# Mutating a minibinder against a VOC domain-containing protein

Target, a VOC domain-containing protein: MEQSIQAWLNVKSSRKALEFYKQAFSAIETYCLDMGDDGVVAKLSVVGAEFWIGEESPDHKNFSPESLGGATTRMVLITDSPEKLFDRALKAGASQIFPVSTAHGWKLGRVVDPFGHHWEIGHPVEN

Starting minibinder: EEKERVVMKADNVKLVQRGDILTVYLRGKTREIPLSDPEAIEQLLKDLMRAVLPGMEGAPEQGSYYLKRVLSKVIKR

Predicted starting complex, target first:
Amino acid sequence: MEQSIQAWLNVKSSRKALEFYKQAFSAIETYCLDMGDDGVVAKLSVVGAEFWIGEESPDHKNFSPESLGGATTRMVLITDSPEKLFDRALKAGASQIFPVSTAHGWKLGRVVDPFGHHWEIGHPVEN
Amino acid sequence: EEKERVVMKADNVKLVQRGDILTVYLRGKTREIPLSDPEAIEQLLKDLMRAVLPGMEGAPEQGSYYLKRVLSKVIKR
Repeated sequence: MEQSIQAWLNVKSSRKALEFYKQAFSAIETYCLDMGDDGVVAKLSVVGAEFWIGEESPDHKNFSPESLGGATTRMVLITDSPEKLFDRALKAGASQIFPVSTAHGWKLGRVVDPFGHHWEIGHPVEN
Repeated sequence: EEKERVVMKADNVKLVQRGDILTVYLRGKTREIPLSDPEAIEQLLKDLMRAVLPGMEGAPEQGSYYLKRVLSKVIKR
């Protein structure tokens, strides 16, 4: 078994989130439990890294950022094409927090997706 | 008369409801379960947990919560 850490992103609308991540980040669906009106549980691969999405379950303390009024984590998406993915995320419905720029050894931008999860998109730079 | 609806679908399972009958497709086998049979529904939950939860590498508790919620809504209907 290969060791890893994978995030599970809680959202209020898991079907809409699945559509957004496919559109914004070209996410590949590697697992899907489709529950009809109750949403989906999906495992997604983006740039070769995997994470999960599913409907929030507040009774089990799995809250979405929409329910909390903010996120407790942010995702760092490391890619060689940060402007391309950043622009696609905005077109898919994300909001800009700051644009892709280079500072402090990183070329990086930040968006918040429609479900309240934050994504820093970029890569470290030489020098 | 109610139409068929897909209640749940994954690579190795499909649940379809029509009225008071739930048709379970699991790994090439098909069963029809009346919603009035609580022992069959309880066994179905256990079978789903075995078939679905290994594909979820996240907490088994959250996966089981989703399965229980889906089945409870099917019974209410």

All structures and binding outcomes here are computed predictions, and none has been tested by experiment.

## E57K and R69K

In the starting design, our first baseline, binder loop residue E57 forms a salt bridge with target K43, while R69 in the second helix only grazes target D38, E55 and E56. Both become lysine.

With these mutations applied, predicted binding is reduced, and the baseline stays. The variant cannot be placed reliably on the target. Putting a positive charge beside target K43 may turn attraction into repulsion, although R69K could also contribute.

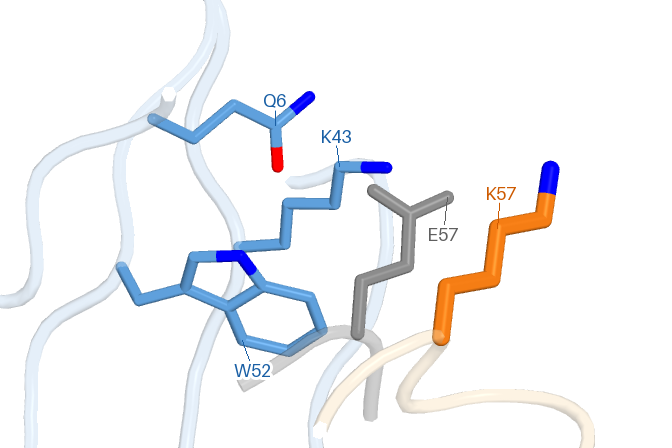
E57K near target Q6, K43 and W52, with the old side chain in gray, the new one in orange and target residues in blue. In every panel, a dashed line is a polar contact in that particular model; some don't hold up in repeat predictions, and the text doesn't count them.

## M8T

M8 lies in the binder's first strand and rests against target L33. Its neighbor K9 makes a backbone hydrogen bond with target D34.

Following M8T, the binder is predicted to bind far more weakly, so M8 is retained. No dependable binding arrangement emerges. Threonine is short, branched and partly polar, and probably cannot cover the leucine as a long, flexible methionine does.

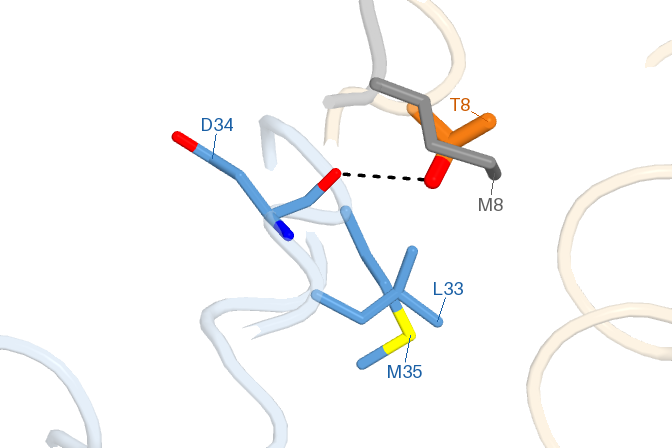
M8T beside target L33, D34 and M35.

## G55Q

Binder G55, at the end of the first helix, has no side chain and makes only marginal contact with target Y31 and W52.

Carrying G55Q, the modelled complex appears about as stable as the baseline, which remains unchanged. The glutamine lies against target Y31 and hydrogen-bonds to it, but binder M56 loses contact with target W52, and binder Y66 no longer nestles against target E55. The gains and losses may simply cancel.

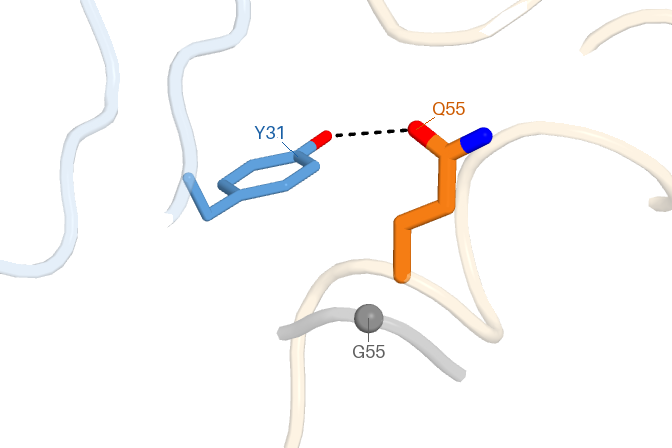
G55Q next to target Y31.

## G55Q, E57P, Q62E and K73R

G55Q is now combined with E57P, which removes the salt bridge to target K43, and with two mutations in the binder's second helix. There, Q62 touches target W8 and hydrogen-bonds to target N10 and N62, while K73 forms a salt bridge with target D38.

When these four mutations are introduced, predicted binding is improved, and the variant becomes the baseline. Q55 again engages target Y31, P57 sits against target W8 and W52, and E62 rests on target H60. R73 preserves the bridge to target D38, and binder R5 gains one to target D37.

Proline plausibly helps by stiffening the loop and offering a nonpolar ring to the tryptophans. G55Q was neutral alone, but the credit cannot be assigned to any one mutation.

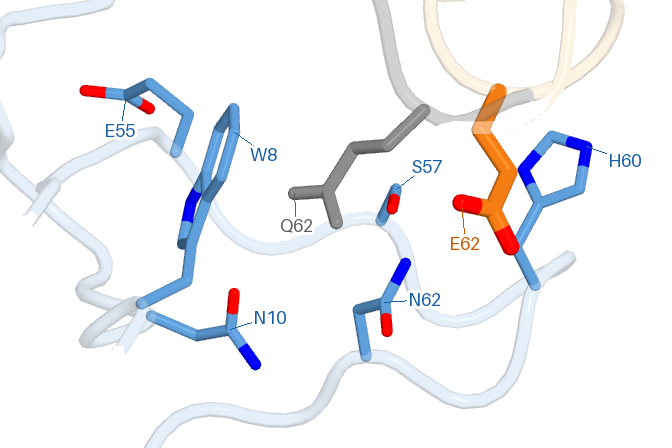
Q62E among target W8, N10, E55, S57, H60 and N62.

## P57M and E62T

This variant alters two of the newly installed residues: P57, which contacts target W8 and W52, and E62, which contacts target H60.

With P57M and E62T applied, binding is expected to be reduced, and neither is kept. M57 scarcely reaches target W52, and binder Q55 loses its hydrogen bond to target Y31. T62 does hydrogen-bond to target N62, and binder A59 meets target W8. A looser loop may be responsible, but the two mutations are not tested separately.

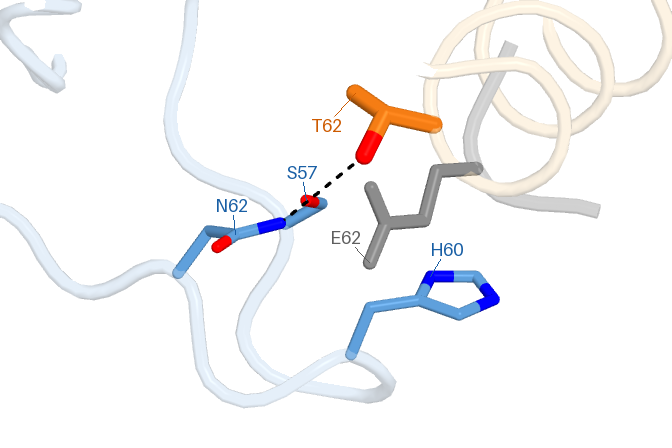
E62T near target S57, H60 and N62.

## M56F

Binder loop residue M56 occupies a hydrophobic patch formed by target Y31, L33, V41 and W52.

Following M56F, the binder is predicted to bind more strongly, and this variant is the new baseline. Phenylalanine keeps all those partners and also reaches target W8. Its broad, rigid ring probably fills this aromatic and aliphatic surface more completely than methionine.

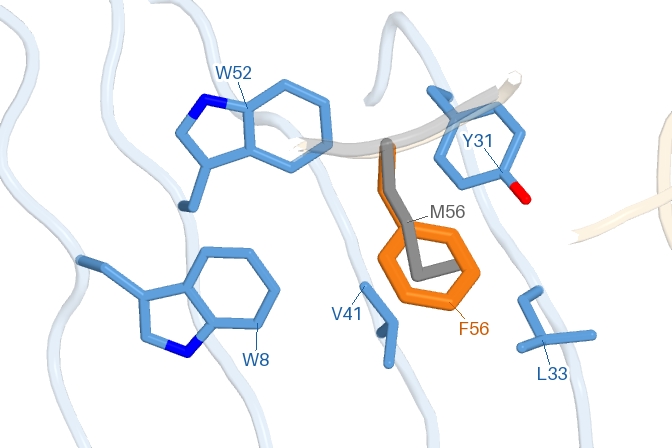
M56F among target W8, Y31, L33, V41 and W52.

## A10L, Q55L, Y66S and R73N

Binder A10 touches target L33, and Q55 hydrogen-bonds to target Y31. Binder Y66 covers target M35 and V41 and hydrogen-bonds to the backbone of target E55. Binder R73 lies against target D37 and D38, forming a salt bridge with the latter.

Carrying all four mutations, the predicted complex appears far less stable than the baseline, and the variant is discarded. Its position on the target is too uncertain to read contacts from. Serine would offer little hydrophobic cover, asparagine has no charge, and the leucines could crowd the strand or remove a hydrogen bond. Any of these might matter.

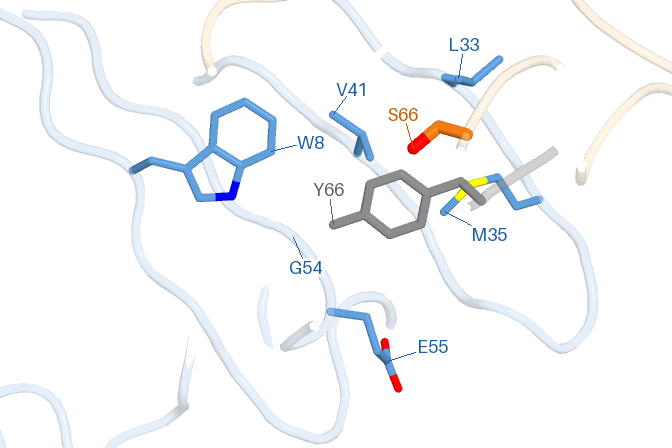
Y66S near target W8, L33, M35, V41, G54 and E55.

## K9D, Q55L, E61L and Y66F

Binder K9 pairs with target D34 through the backbone, and E61 just brushes target H60. Q55 and Y66 supply hydrogen bonds to target Y31 and the target E55 backbone, respectively.

When these mutations are introduced, predicted binding is greatly weakened, so the baseline stands. No trustworthy complex is obtained. Aspartate is a poor strand former and would bring negative charge close to target D34, which makes K9D one suspect. Q55L and Y66F also remove hydrogen-bonding groups, and the cause remains unresolved.

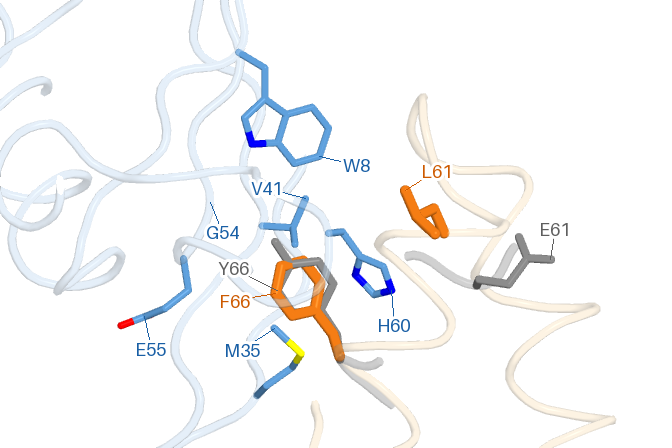
Y66F and E61L with target W8, M35, V41, G54, E55 and H60.

## R73Y

Binder R73 faces the acidic target loop and strand edge at D37 and D38, with a salt bridge to D38.

With R73Y applied, predicted binding is sharply reduced, and arginine stays. The tyrosine settles on target D34, M35 and G36, and the whole binder shifts. Binder V7 replaces K9 as the backbone partner of target D34, while K9 bonds to the backbones of target C32 and E29. Binder A10 and V52 both leave target L33.

The strand has thus slipped by two residues. This suggests that the positive charge at position 73 helps hold the binder in register.

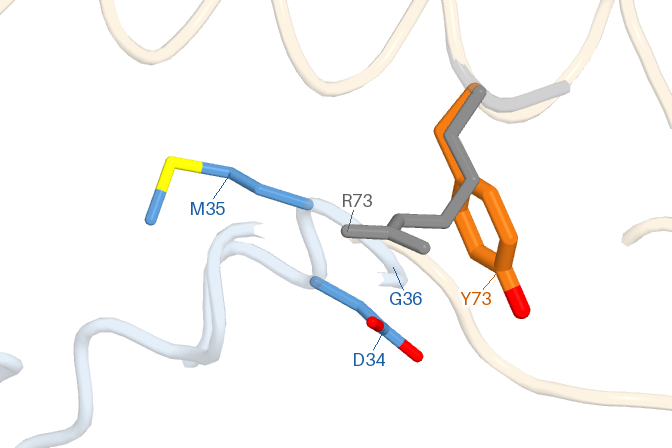
R73Y with target D34, M35 and G36, the old binder superimposed on the new pose.

## A10Y, V52L, F56Y and E62T

Binder A10, V52 and F56 all converge on target L33, with F56 also covering the surrounding hydrophobic patch. Binder E62 touches target H60.

Following these four mutations, the binder is expected to bind much more weakly, and none is carried forward. The prediction settles on no reliable arrangement. Enlarging three residues around one leucine may overcrowd the site, and Y56 could bury a hydroxyl without a partner, but no single cause is isolated.

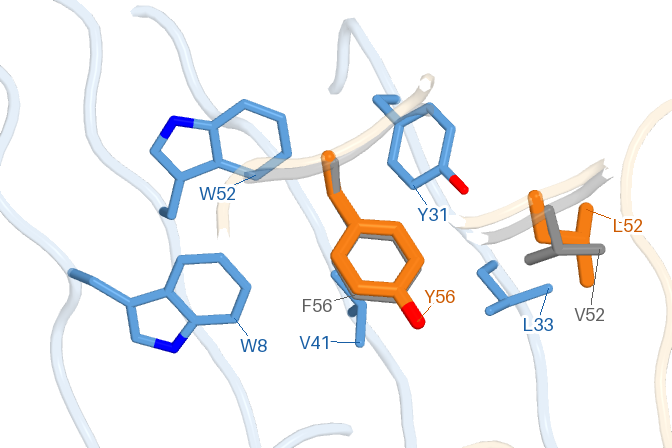
F56Y and V52L near target W8, Y31, L33, V41 and W52.

## Y66N and R73M

Binder Y66 covers target M35 and V41, and R73 provides a salt bridge to target D38.

Carrying Y66N and R73M, the modelled complex appears much less stable than the baseline, which is retained. N66 touches only target M35, and M73 moves onto target D34, M35 and G36. The strand slips just as it does with R73Y, again pulling binder A10 and V52 off target L33.

Two different uncharged residues at position 73 now accompany the same shift, strengthening the inference that charge matters there. The small, polar N66 may add to the loss.

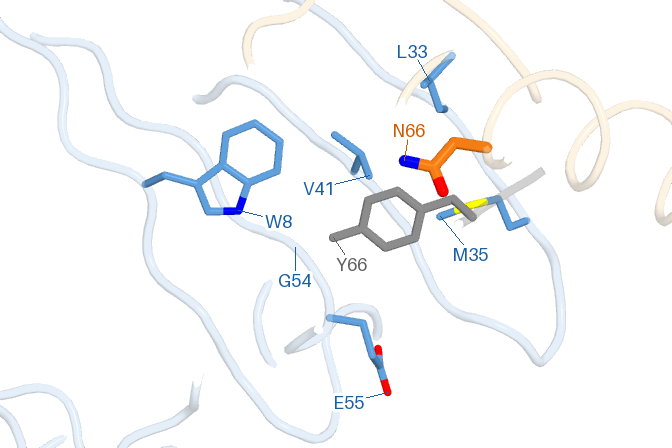
Y66N near target W8, L33, M35, V41, G54 and E55.

## F56V

Binder F56 spans target W8, Y31, L33, V41 and W52.

When F56V is introduced, predicted binding is severely weakened, so phenylalanine remains. Valine still touches target W8, Y31 and V41 but loses L33 and W52. Hydrophobicity alone seems insufficient: the order of phenylalanine, then methionine, then valine suggests that the side chain must be large enough to fill the patch.

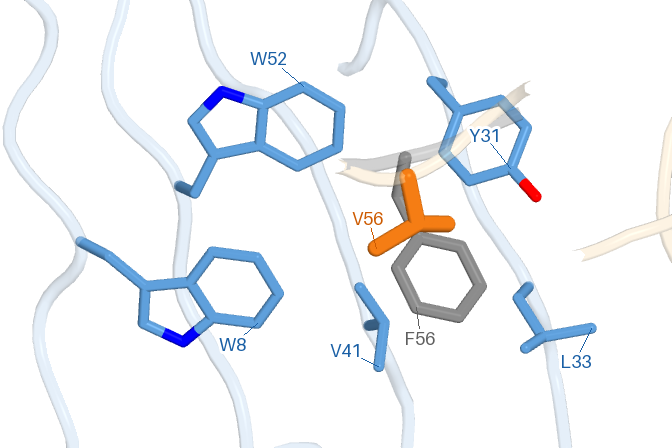
F56V among target W8, Y31, L33, V41 and W52.

## M8R, K9E, A10K and R73E

Binder M8 and A10 contact target L33, K9 pairs with the backbone of target D34, and R73 bridges to target D38.

With these mutations applied, binding is predicted to be greatly reduced, and the baseline is unchanged. The variant finds no well-defined place on the target. Charged groups would flank a hydrophobic leucine, and glutamates would approach the target's aspartates. Both are plausible penalties, though their shares are unknown.

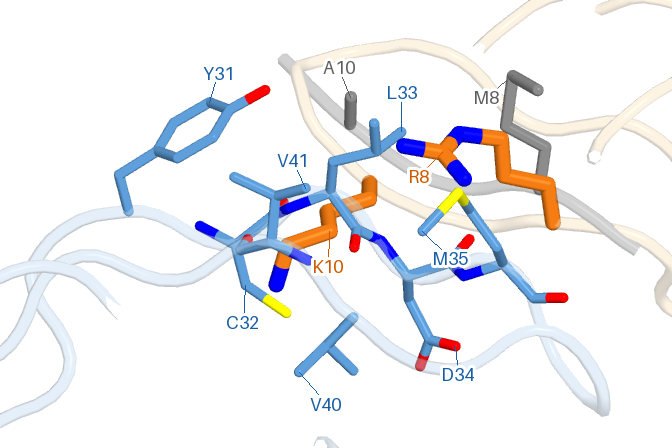
A10K and M8R with target Y31, C32, L33, D34, M35, V40 and V41, the variant superimposed on the earlier design's pose.

## R69N

Binder R69, only a glancing contact in the starting design, forms a salt bridge with target D38 in the current baseline.

Following R69N, the binder is predicted to bind more weakly, and R69 is kept. The shorter, neutral asparagine hardly reaches target D38. Losing the salt bridge is the likely cost, even with R73 present one helical turn away.

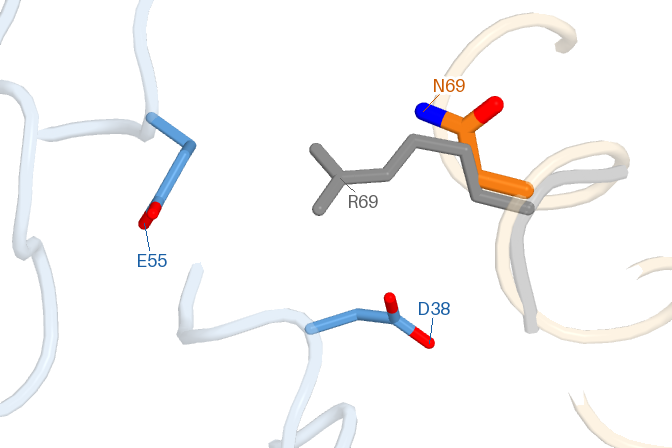
R69N near target D38 and E55.

## Y66M and V74A

Binder Y66 covers target M35 and V41 and hydrogen-bonds to the target E55 backbone. Binder V74 has no persistent contact with the target.

Carrying Y66M and V74A, the predicted complex appears more stable, and the variant becomes the baseline. M66 keeps the contacts with target M35 and V41 without the hydrogen bond, while A74 stays clear of the target. Binder Y65 gains a hydrogen bond to target D59 and leaves target S57, and binder F56 loses target W8.

The tyrosine hydroxyl therefore seems dispensable. Flexible methionine may fit the hydrophobic surface better, or alanine may stabilize the helix; this pair cannot distinguish the two.

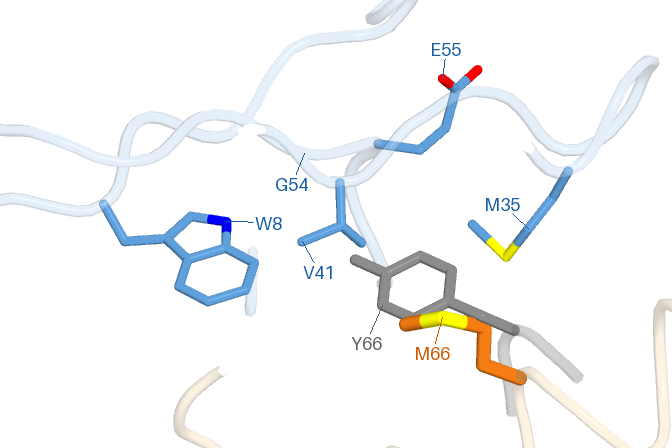
Y66M near target W8, M35, V41, G54 and E55.

## M8F

Binder M8 still rests against target L33, beside the backbone pairing of the strands.

When M8F is introduced, predicted binding is greatly weakened, and methionine is retained. Phenylalanine touches target L33 and M35, binder D11 meets target Y31, and binder R77 forms a salt bridge with target D37. These added contacts do not explain the loss. Since threonine also fares poorly here, the site may need methionine's particular length and flexibility.

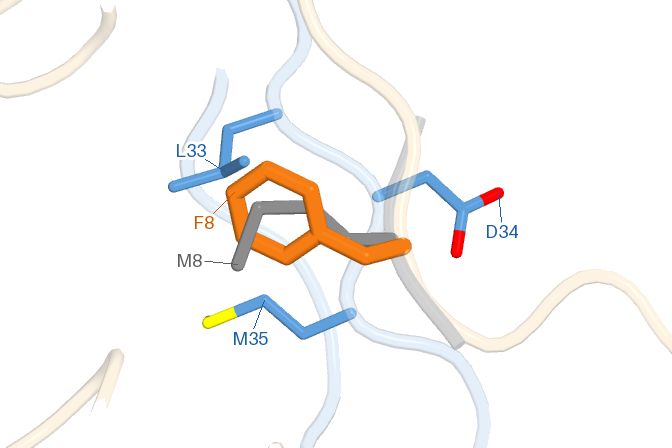
M8F beside target L33, D34 and M35.

## The final design

The best design carries G55Q, M56F, E57P, Q62E, Y66M, K73R and V74A. Its interface is modelled with confidence, and it is predicted to bind far better than the starting design.

Final sequence: EEKERVVMKADNVKLVQRGDILTVYLRGKTREIPLSDPEAIEQLLKDLMRAVLPQFPGAPEEGSYMLKRVLSRAIKR

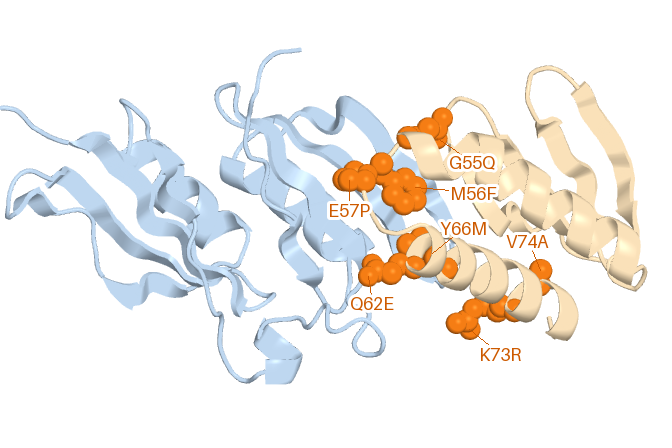
The final complex, with the target in pale blue, the binder in pale orange and side chains that differ from the start as orange spheres.

## What the predictions favor

The predictions favor a binder strand paired with target D34 through K9, with M8 and A10 joining V52 around target L33. Position 8 prefers methionine to threonine or phenylalanine. Bulky or charged replacements at position 10 appear only in poor variants, though always alongside other mutations.

The target's hydrophobic face favors a large nonpolar residue at binder position 56, with phenylalanine the best tested over target Y31, L33, V41 and W52. Binder P57 against target W8 and W52, and M66 and V70 against target M35, extend this cover. Around it, binder Q55 hydrogen-bonds to target Y31, E62 to target N62, and Y65 to target D59, although their individual benefits are unproven.

Finally, target D38 favors long, positively charged side chains at binder positions 69 and 73, both arginine in the best design. The predictions argue against removing these charges, shrinking residue 56 or, more tentatively, placing small polar residues at position 66. They also caution against judging a mutation by added contacts alone, since a variant can gain contacts and still be predicted to bind worse.